Researcher: What surface does this minibinder cover on its target, acireductone dioxygenase from Trichormus variabilis?

The target sequence is MATLLLEDGTIESNLDEIARELAPLGVYIKHYDPGTSILFPHLLIQDALTDKEKCHIVDLHNSVFEFIQQENGYLWCDLLNVHPGSPNLQTLIATYAKYHTHTAPEALYVLAGEMIFGFVKPDGSQVQLLVQSQDYLHIPSGVEHWCSLTASLSFKAVRYFTAADGWVPNYTGTQLNDSLNK

The starting binder is MKRKKQKYKDIEVTIYFNESGISGFYLKYPSPEEALKEALKLFGSEPDVDDPTVISFWIPRKNAKEFLRERGLDIDVSELN

Predicted complex (target, then binder):
């Protein structure tokens, strides 16, 4: 379940309160249980996945795709499977761990593991959102954010794309607040 | 789950026809360098984390032909051979 760390050290774990905190940015988070956890629990905990295993995961989560199509729509998606043995782990971390924007919305559904997303609220304060299994996160086009792995180095998510550009980062130059990194 | 393999230029293409009406695509390139170049060019993304020679993605089956055509990928998406 998602948690939000505010700049003053407050930790919010109520999803409705988290959603209210992020709403001024147009960022929203939802929790969606696809009802599949008992069918394929081992696929969600194993590191590497074959193409056939990824296709099985996608097929089992059809209700999520229908939910997202109704919410915002998508043209295509991929499955991001990051684990401690990922060959491009360092590059992936470096690409997204600075404040950036995208020209298209960023939408993802978390299958397993976790990721931290940083945002700048309208008052200039910086917050960190931890997303976990069954969380859906939507970040509008042009909203600056960063993301990075926790020490678990584990994150499985479906990424939903509405444009050809994917999520090429446009770096803003905003500095991360050191007080949130503790 | 049904699958179809074909070759398109120097790319091995595998299509999975999921029961949910979403088709999975695996485009295997000759090298990680070519896969990275094409992933950035065609999708604005990166190759599959589990295989850097592969670009993988899923598209609602009804939309796949037009999506691929718009990207210059003349891949046969039909379920029947």
């Amino acid at each position: 379940m998602a948690t939000l760390l505010l700049e003053d050290g407050t930790i919010e774990s109520n999803l409705d309160e988290i959603a209210r905190e992020l709403a001024p940015l147009g960022v929203y988070i939802k929790h969606y249980d696809p009802g599949t956890s008992i069918l394929f629990p081992h696929l969600l905990i194993q590191d590497a996945l074959t193409d056939k295993e990824k296709c099985h995961i996608v097929d089992l989560h059809n209700s999520v795709f229908e939910f997202i199509q109704q919410e915002n729509g998508y043209l295509w998606c991929d499955l991001l499977n990051v684990h401690p043995g990922s060959p491009n782990l360092q590059t992936l971390i470096a690409t997204y761990a600075k404040y950036h924007t995208h020209t298209a919305p960023e939408a993802l559904y978390v299958l397993a593991g976790e990721m931290i997303f940083g945002f700048v609220k309208p008052d200039g304060s910086q917050v960190q959102l931890l997303v976990q299994s069954q969380d859906y996160l939507h970040i509008p086009s042009g909203v600056e954010h960063w993301c990075s792995l926790t020490a678990s180095l584990s994150f499985k998510a479906v990424r939903y794309f509405t444009a050809a550009d994917g999520w090429v980062p446009n770096y803003t130059g905003t500095q991360l607040n050191d007080s949130l990194n503790k | 789950m049904k699958r179809k393999k074909q070759k398109y230029k120097d790319i091995e293409v595998t299509i999975y026809f999921n029961e949910s009406g979403i088709s999975g695509f695996y485009l295997k390139y000759p090298s990680p360098e070519e896969a990275l170049k094409e992933a950035l060019k065609l999708f604005g993304s990166e190759p599959d984390v589990d295989d850097p020679t592969v670009i993988s993605f899923w598209i609602p089956r009804k939309n796949a032909k037009e999506f691929l055509r718009e990207r210059g990928l003349d891949i046969d998406v039909s379920e029947l051979n």

Modeller: It covers a helical stretch, an exposed strand beside it and the neighbouring loops. All structures and mutation effects here are inferred from computer predictions, not measured.

Researcher: The first trial pairs N18L, in the binder's second strand, with E19D in the following loop. What happens?

Modeller: The pair is predicted to improve binding and becomes the current lead. N18 hydrogen-bonds to the backbone of target C55, whereas leucine lies against C55, V58 and D59. Binder residue 19 stays acidic and close to target D59. The added nonpolar contact may help, but neither mutation is tested alone.

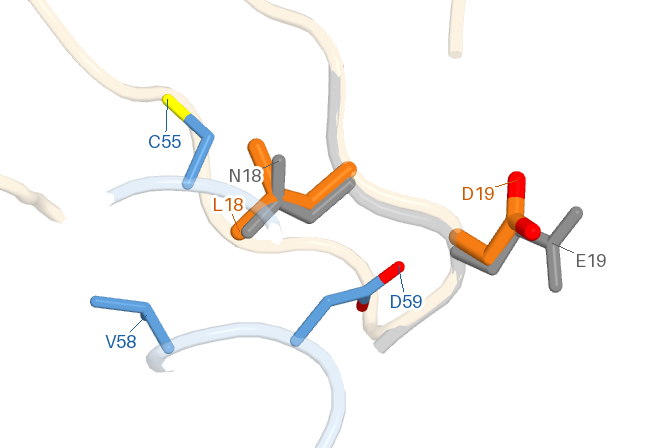
N18L and E19D near target C55, V58 and D59, with old side chains gray, new ones orange and target residues blue. Throughout, dashed lines are the polar contacts of just the one model drawn; the description keeps to bonds found in a majority of the models.

Researcher: What about R71I, in the second helix?

Modeller: It is predicted to be neutral and is not kept. Arginine rests against target A164, which isoleucine only grazes, so that contact seems to matter little.

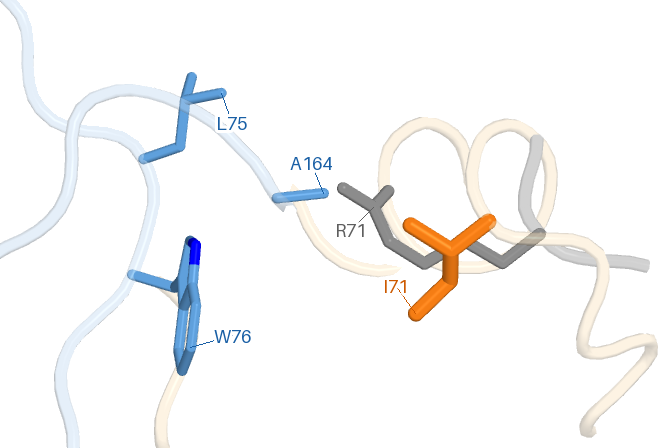
R71I with target L75, W76 and A164.

Researcher: And W58F, in the fourth strand?

Modeller: Predicted binding is about the same, so W58 stays. The smaller ring loses target K54, D78 and L79, but still meets C55 and V58. The backbone hydrogen bond to target C77 also survives.

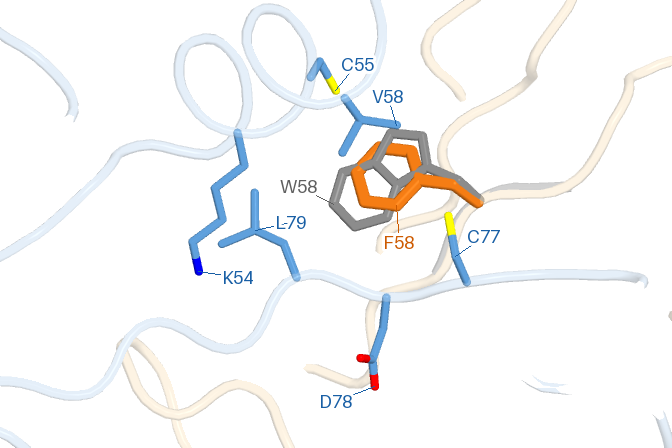
W58F with target K54, C55, V58, C77, D78 and L79.

Researcher: How does the loop mutation D50T fare?

Modeller: It is predicted to be neutral and is set aside. Aspartate forms a salt bridge with target K54 and hydrogen bonds with N81 and H83. Threonine gives these up, perhaps cheaply because water competes for such polar groups.

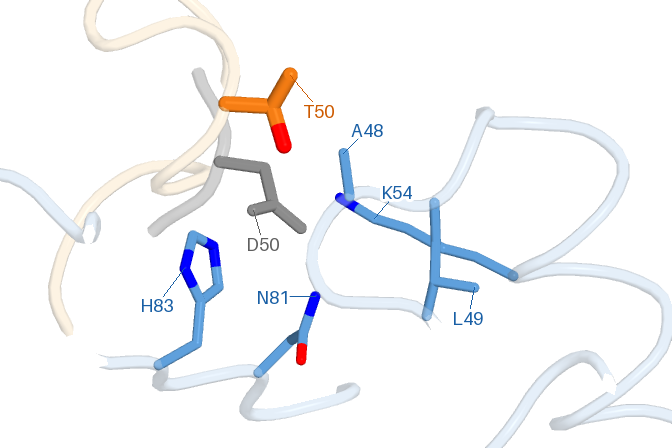
D50T with target A48, L49, K54, N81 and H83.

Researcher: What does R3E do in the first strand?

Modeller: It is predicted to improve binding slightly and joins the current lead. Arginine has no stable partner, while glutamate forms a salt bridge with target K52. Reversing the charge plausibly suits that positive neighbour.

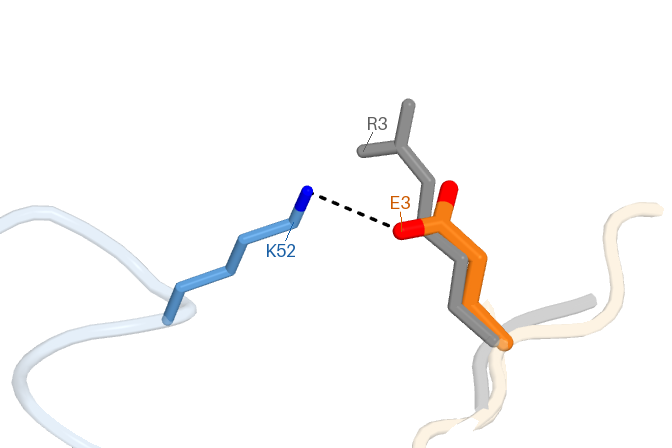
R3E with target K52.

Researcher: And S45K, in the loop after the first helix?

Modeller: This is a better predicted binder, and the mutation is carried forward. Serine makes no lasting contact. Lysine reaches along target W76 and F161 and forms a salt bridge with D78. Its hydrocarbon stem suits the aromatic rings and its charged tip suits the acid, which apparently outweighs having the target's positive R159 nearby.

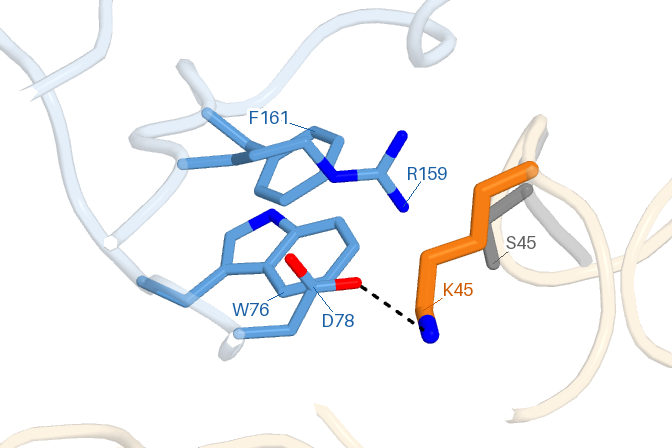
S45K with target W76, D78, R159 and F161.

Researcher: What if K45H and D50T come together?

Modeller: They are predicted to impair binding, so neither is kept. Histidine still touches target W76 and F161, but hydrogen bonds to D78 and R159 replace the salt bridge. Threonine loses the bridge to target K54. Since D50T alone is neutral in an earlier lead, losing the lysine is the likelier cause, though the backgrounds differ.

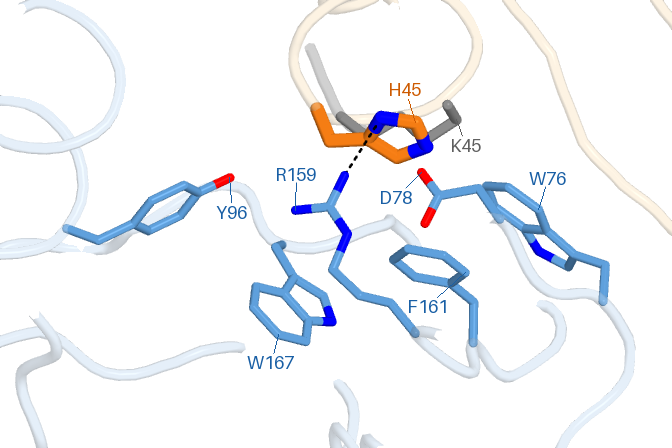
K45H with target W76, D78, Y96, R159, F161 and W167.

Researcher: How does W58L compare with the current lead?

Modeller: It leaves predicted binding about level, and the lead stands. Leucine covers less than tryptophan but retains target C55, V58 and C77, including the backbone bond. An aromatic ring appears optional here.

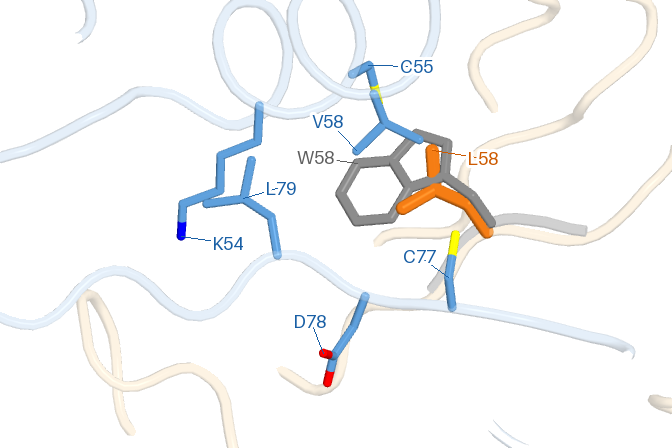
W58L with target K54, C55, V58, C77, D78 and L79.

Researcher: And W58F, now that the binder carries E3 and K45?

Modeller: Again it is predicted to be neutral and is not adopted. Phenylalanine lets go of target K54 and L79 while preserving the central contacts that leucine also makes.

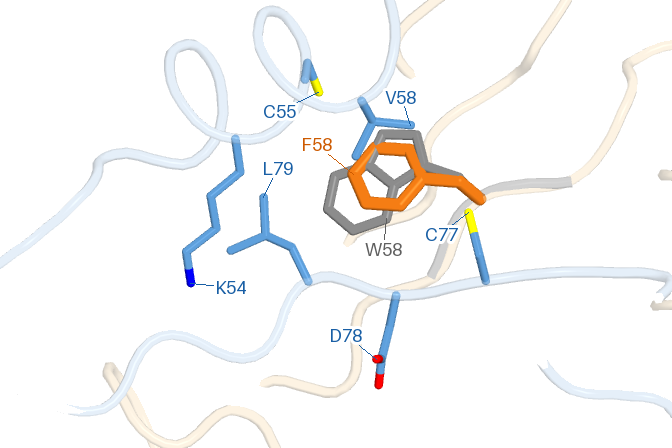
W58F with target K54, C55, V58, C77, D78 and L79.

Researcher: What comes of S56H with P60F, both in the fourth strand?

Modeller: Together they are predicted to be neutral, and both are dropped. Serine only skims target D78, whereas histidine meets K54. Phenylalanine keeps proline's contact with target F65 and adds E66. Meanwhile binder E46 loses its bonds to target Y96 and R159, so gains and losses may cancel.

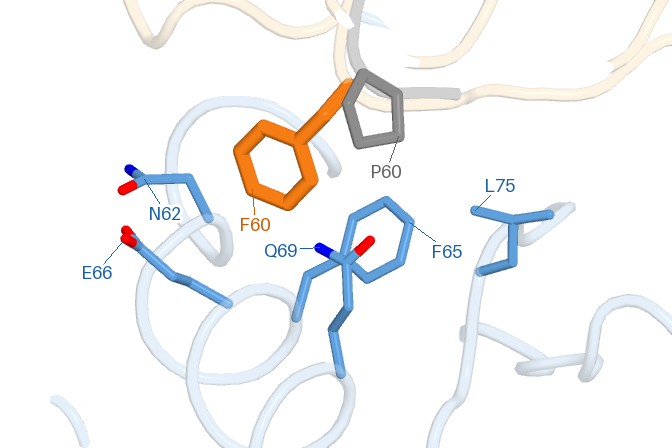
P60F with target N62, F65, E66, Q69 and L75.

Researcher: What about reversing a loop charge with D19R?

Modeller: Little change in binding is predicted, so D19 remains. Arginine removes the like-charge pairing with target D59 but hardly reaches that residue. Relieving an apparent repulsion need not bring a net gain.

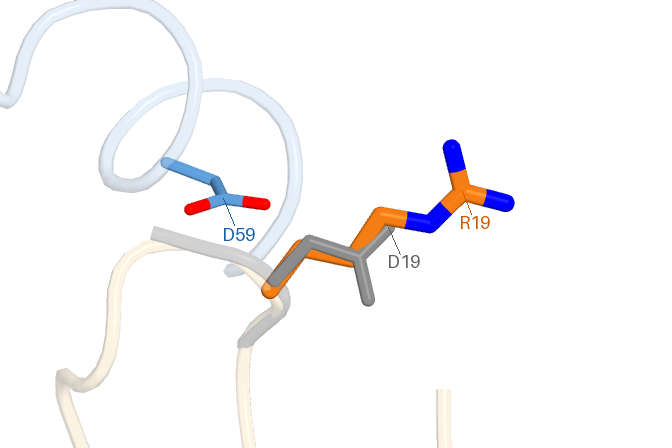
D19R with target D59.

Researcher: And G44S, just after the first helix?

Modeller: That is predicted to be strongly deleterious and is rejected. Glycine makes a backbone hydrogen bond with target W167. Serine bonds to the backbone at target A164 and G166 instead, and binder E3 loses its salt bridge to target K52. Glycine may permit a close fit or backbone shape that serine cannot match without shifting the binder.

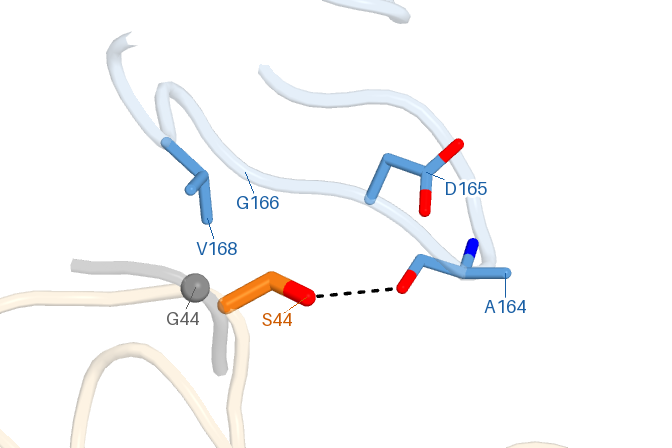
G44S with target A164, D165, G166 and V168.

Researcher: How does Y26K, in the third strand, do alongside W58F?

Modeller: The result is a comparable predicted binder, and the current lead is unchanged. Lysine keeps tyrosine's contact with target D51 and adds a salt bridge, while phenylalanine again covers less than tryptophan. With W58F neutral alone, the new bridge seems to add little.

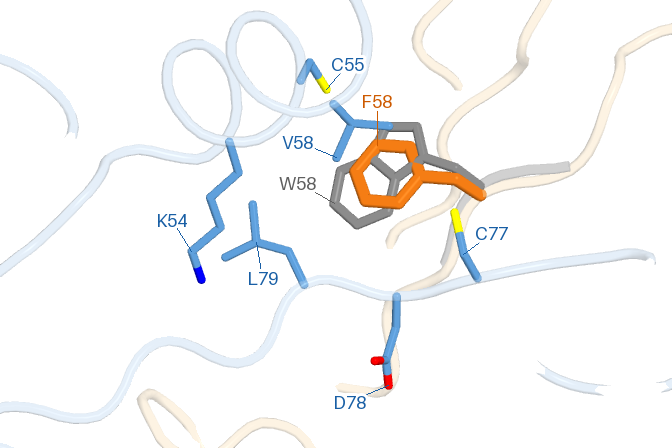
W58F with target K54, C55, V58, C77, D78 and L79.

Researcher: What does the loop mutation S20N do?

Modeller: It is predicted to be neutral, so serine stays. Asparagine loses a backbone hydrogen bond to target D59, but its side chain still bonds to D59 and touches N62. Either small polar residue seems to serve.

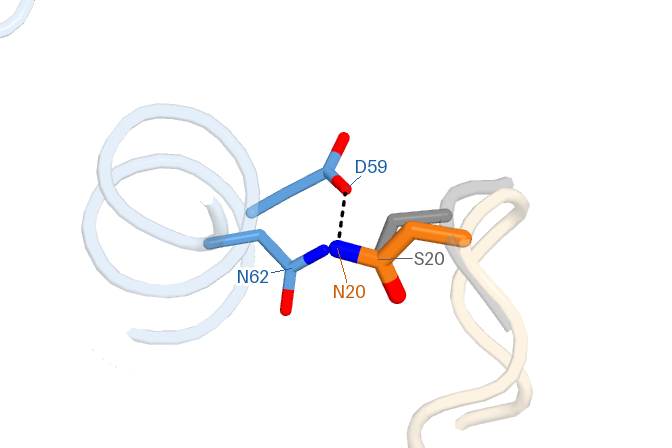
S20N with target D59 and N62.

Researcher: And F43N, in the first helix?

Modeller: This trial gives a poorer predicted binder, and F43 is retained. Both residues touch target W76, and asparagine adds hydrogen bonds to the backbone of T162 and A164. The backbone bond to target W167 moves from binder G44 to N43. The new polar bonds probably fail to repay the loss of aromatic packing or the altered loop pairing.

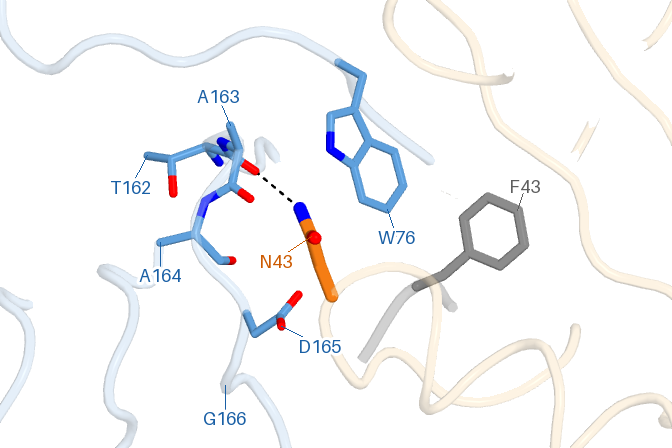
F43N with target W76, T162, A163, A164, D165 and G166.

Researcher: What about two tryptophans, E46W in the loop and F57W in the fourth strand?

Modeller: Their combined effect is predicted to be neutral, and neither is kept. W46 trades glutamate's salt bridge with target R159 for contact with T95 and Y96, still hydrogen-bonding to Y96. W57 leans on target W76 as phenylalanine does. The extra bulk brings no evident advantage.

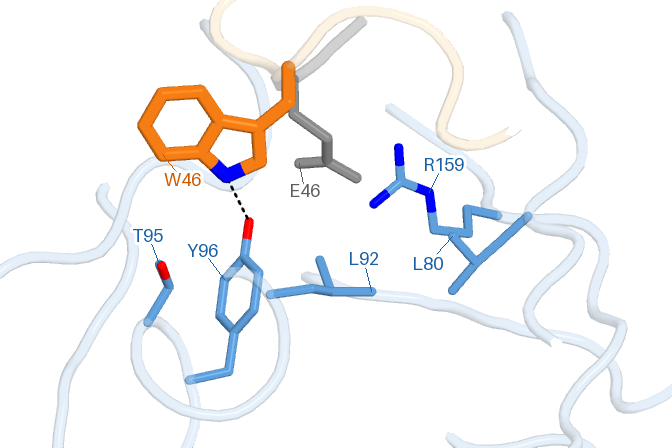
E46W with target L80, L92, T95, Y96 and R159.

Researcher: How does F67M fare in the second helix?

Modeller: Predicted binding hardly moves, so the lead holds. Methionine takes over phenylalanine's contact with target W76, suggesting that a flexible nonpolar chain can stand in for the ring.

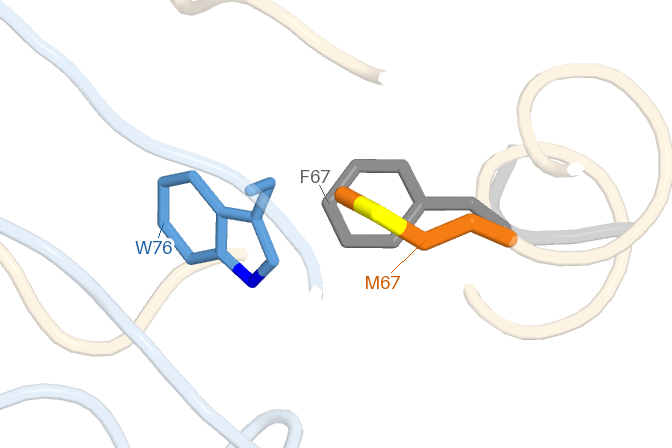
F67M with target W76.

Researcher: And F67W at the same position?

Modeller: It too is predicted to be neutral and is left out. The larger ring still sits against target W76, so this position appears to tolerate several hydrophobic shapes.

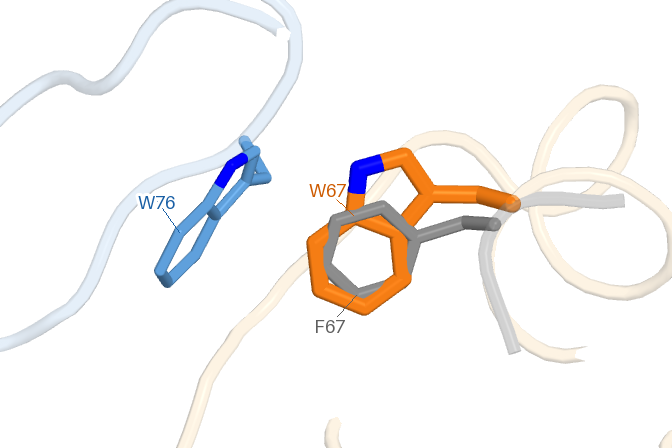
F67W with target W76.

Researcher: What happens with F57Y, in the fourth strand?

Modeller: It gives a similar predicted binder, and F57 stays. Both rings contact target W76, and the added hydroxyl gains no hydrogen bond to the target.

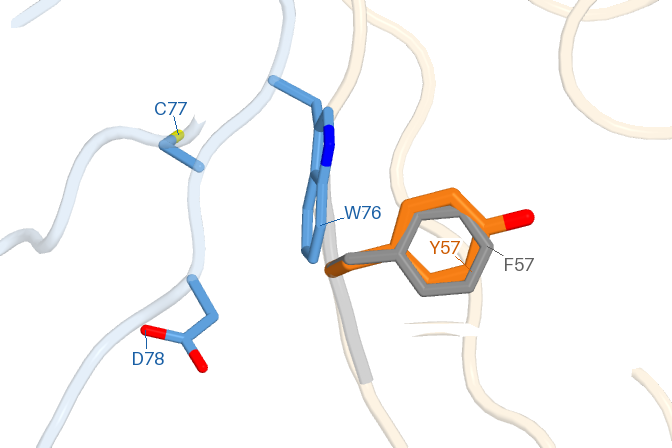
F57Y with target W76, C77 and D78.

Researcher: Which design ranks highest overall?

Modeller: The one carrying R3E, N18L, E19D and S45K. It is a far better predicted binder than the start, with a confidently modelled interface.

Its sequence is MKEKKQKYKDIEVTIYFLDSGISGFYLKYPSPEEALKEALKLFGKEPDVDDPTVISFWIPRKNAKEFLRERGLDIDVSELN

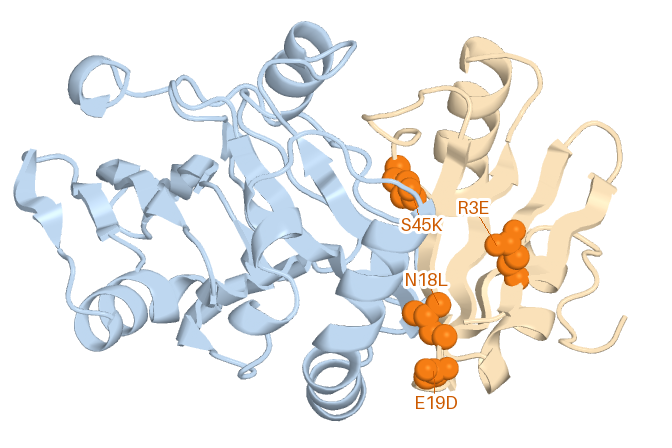
The final complex, with the target pale blue, the binder pale orange and side chains that differ from the start as orange spheres.

Researcher: So what does this target want from a binder?

Modeller: The predictions favor lysine at binder position 45, running past target W76 and F161 to D78, and more mildly glutamate at position 3, facing target K52. They also favor binder L18 and D19 as a pair, with the leucine against target C55 and V58.

Around target W76, they favor keeping the binder's hydrophobic residues. Phenylalanine is preferred to asparagine at 43, while 57 accepts other aromatics and 67 accepts methionine or tryptophan. Binder position 58 pairs its backbone with target C77 and can be tryptophan, phenylalanine or leucine. Position 20 takes serine or asparagine to meet target D59.

Above all, the predictions favor keeping glycine at binder position 44, where even serine is very costly. They also argue against giving up the salt bridges of binder K45 and D50 together. Added bulk at 46, 56, 57, 60 or 67, or a positive charge at 19 or 26, brings no predicted gain in the variants tried.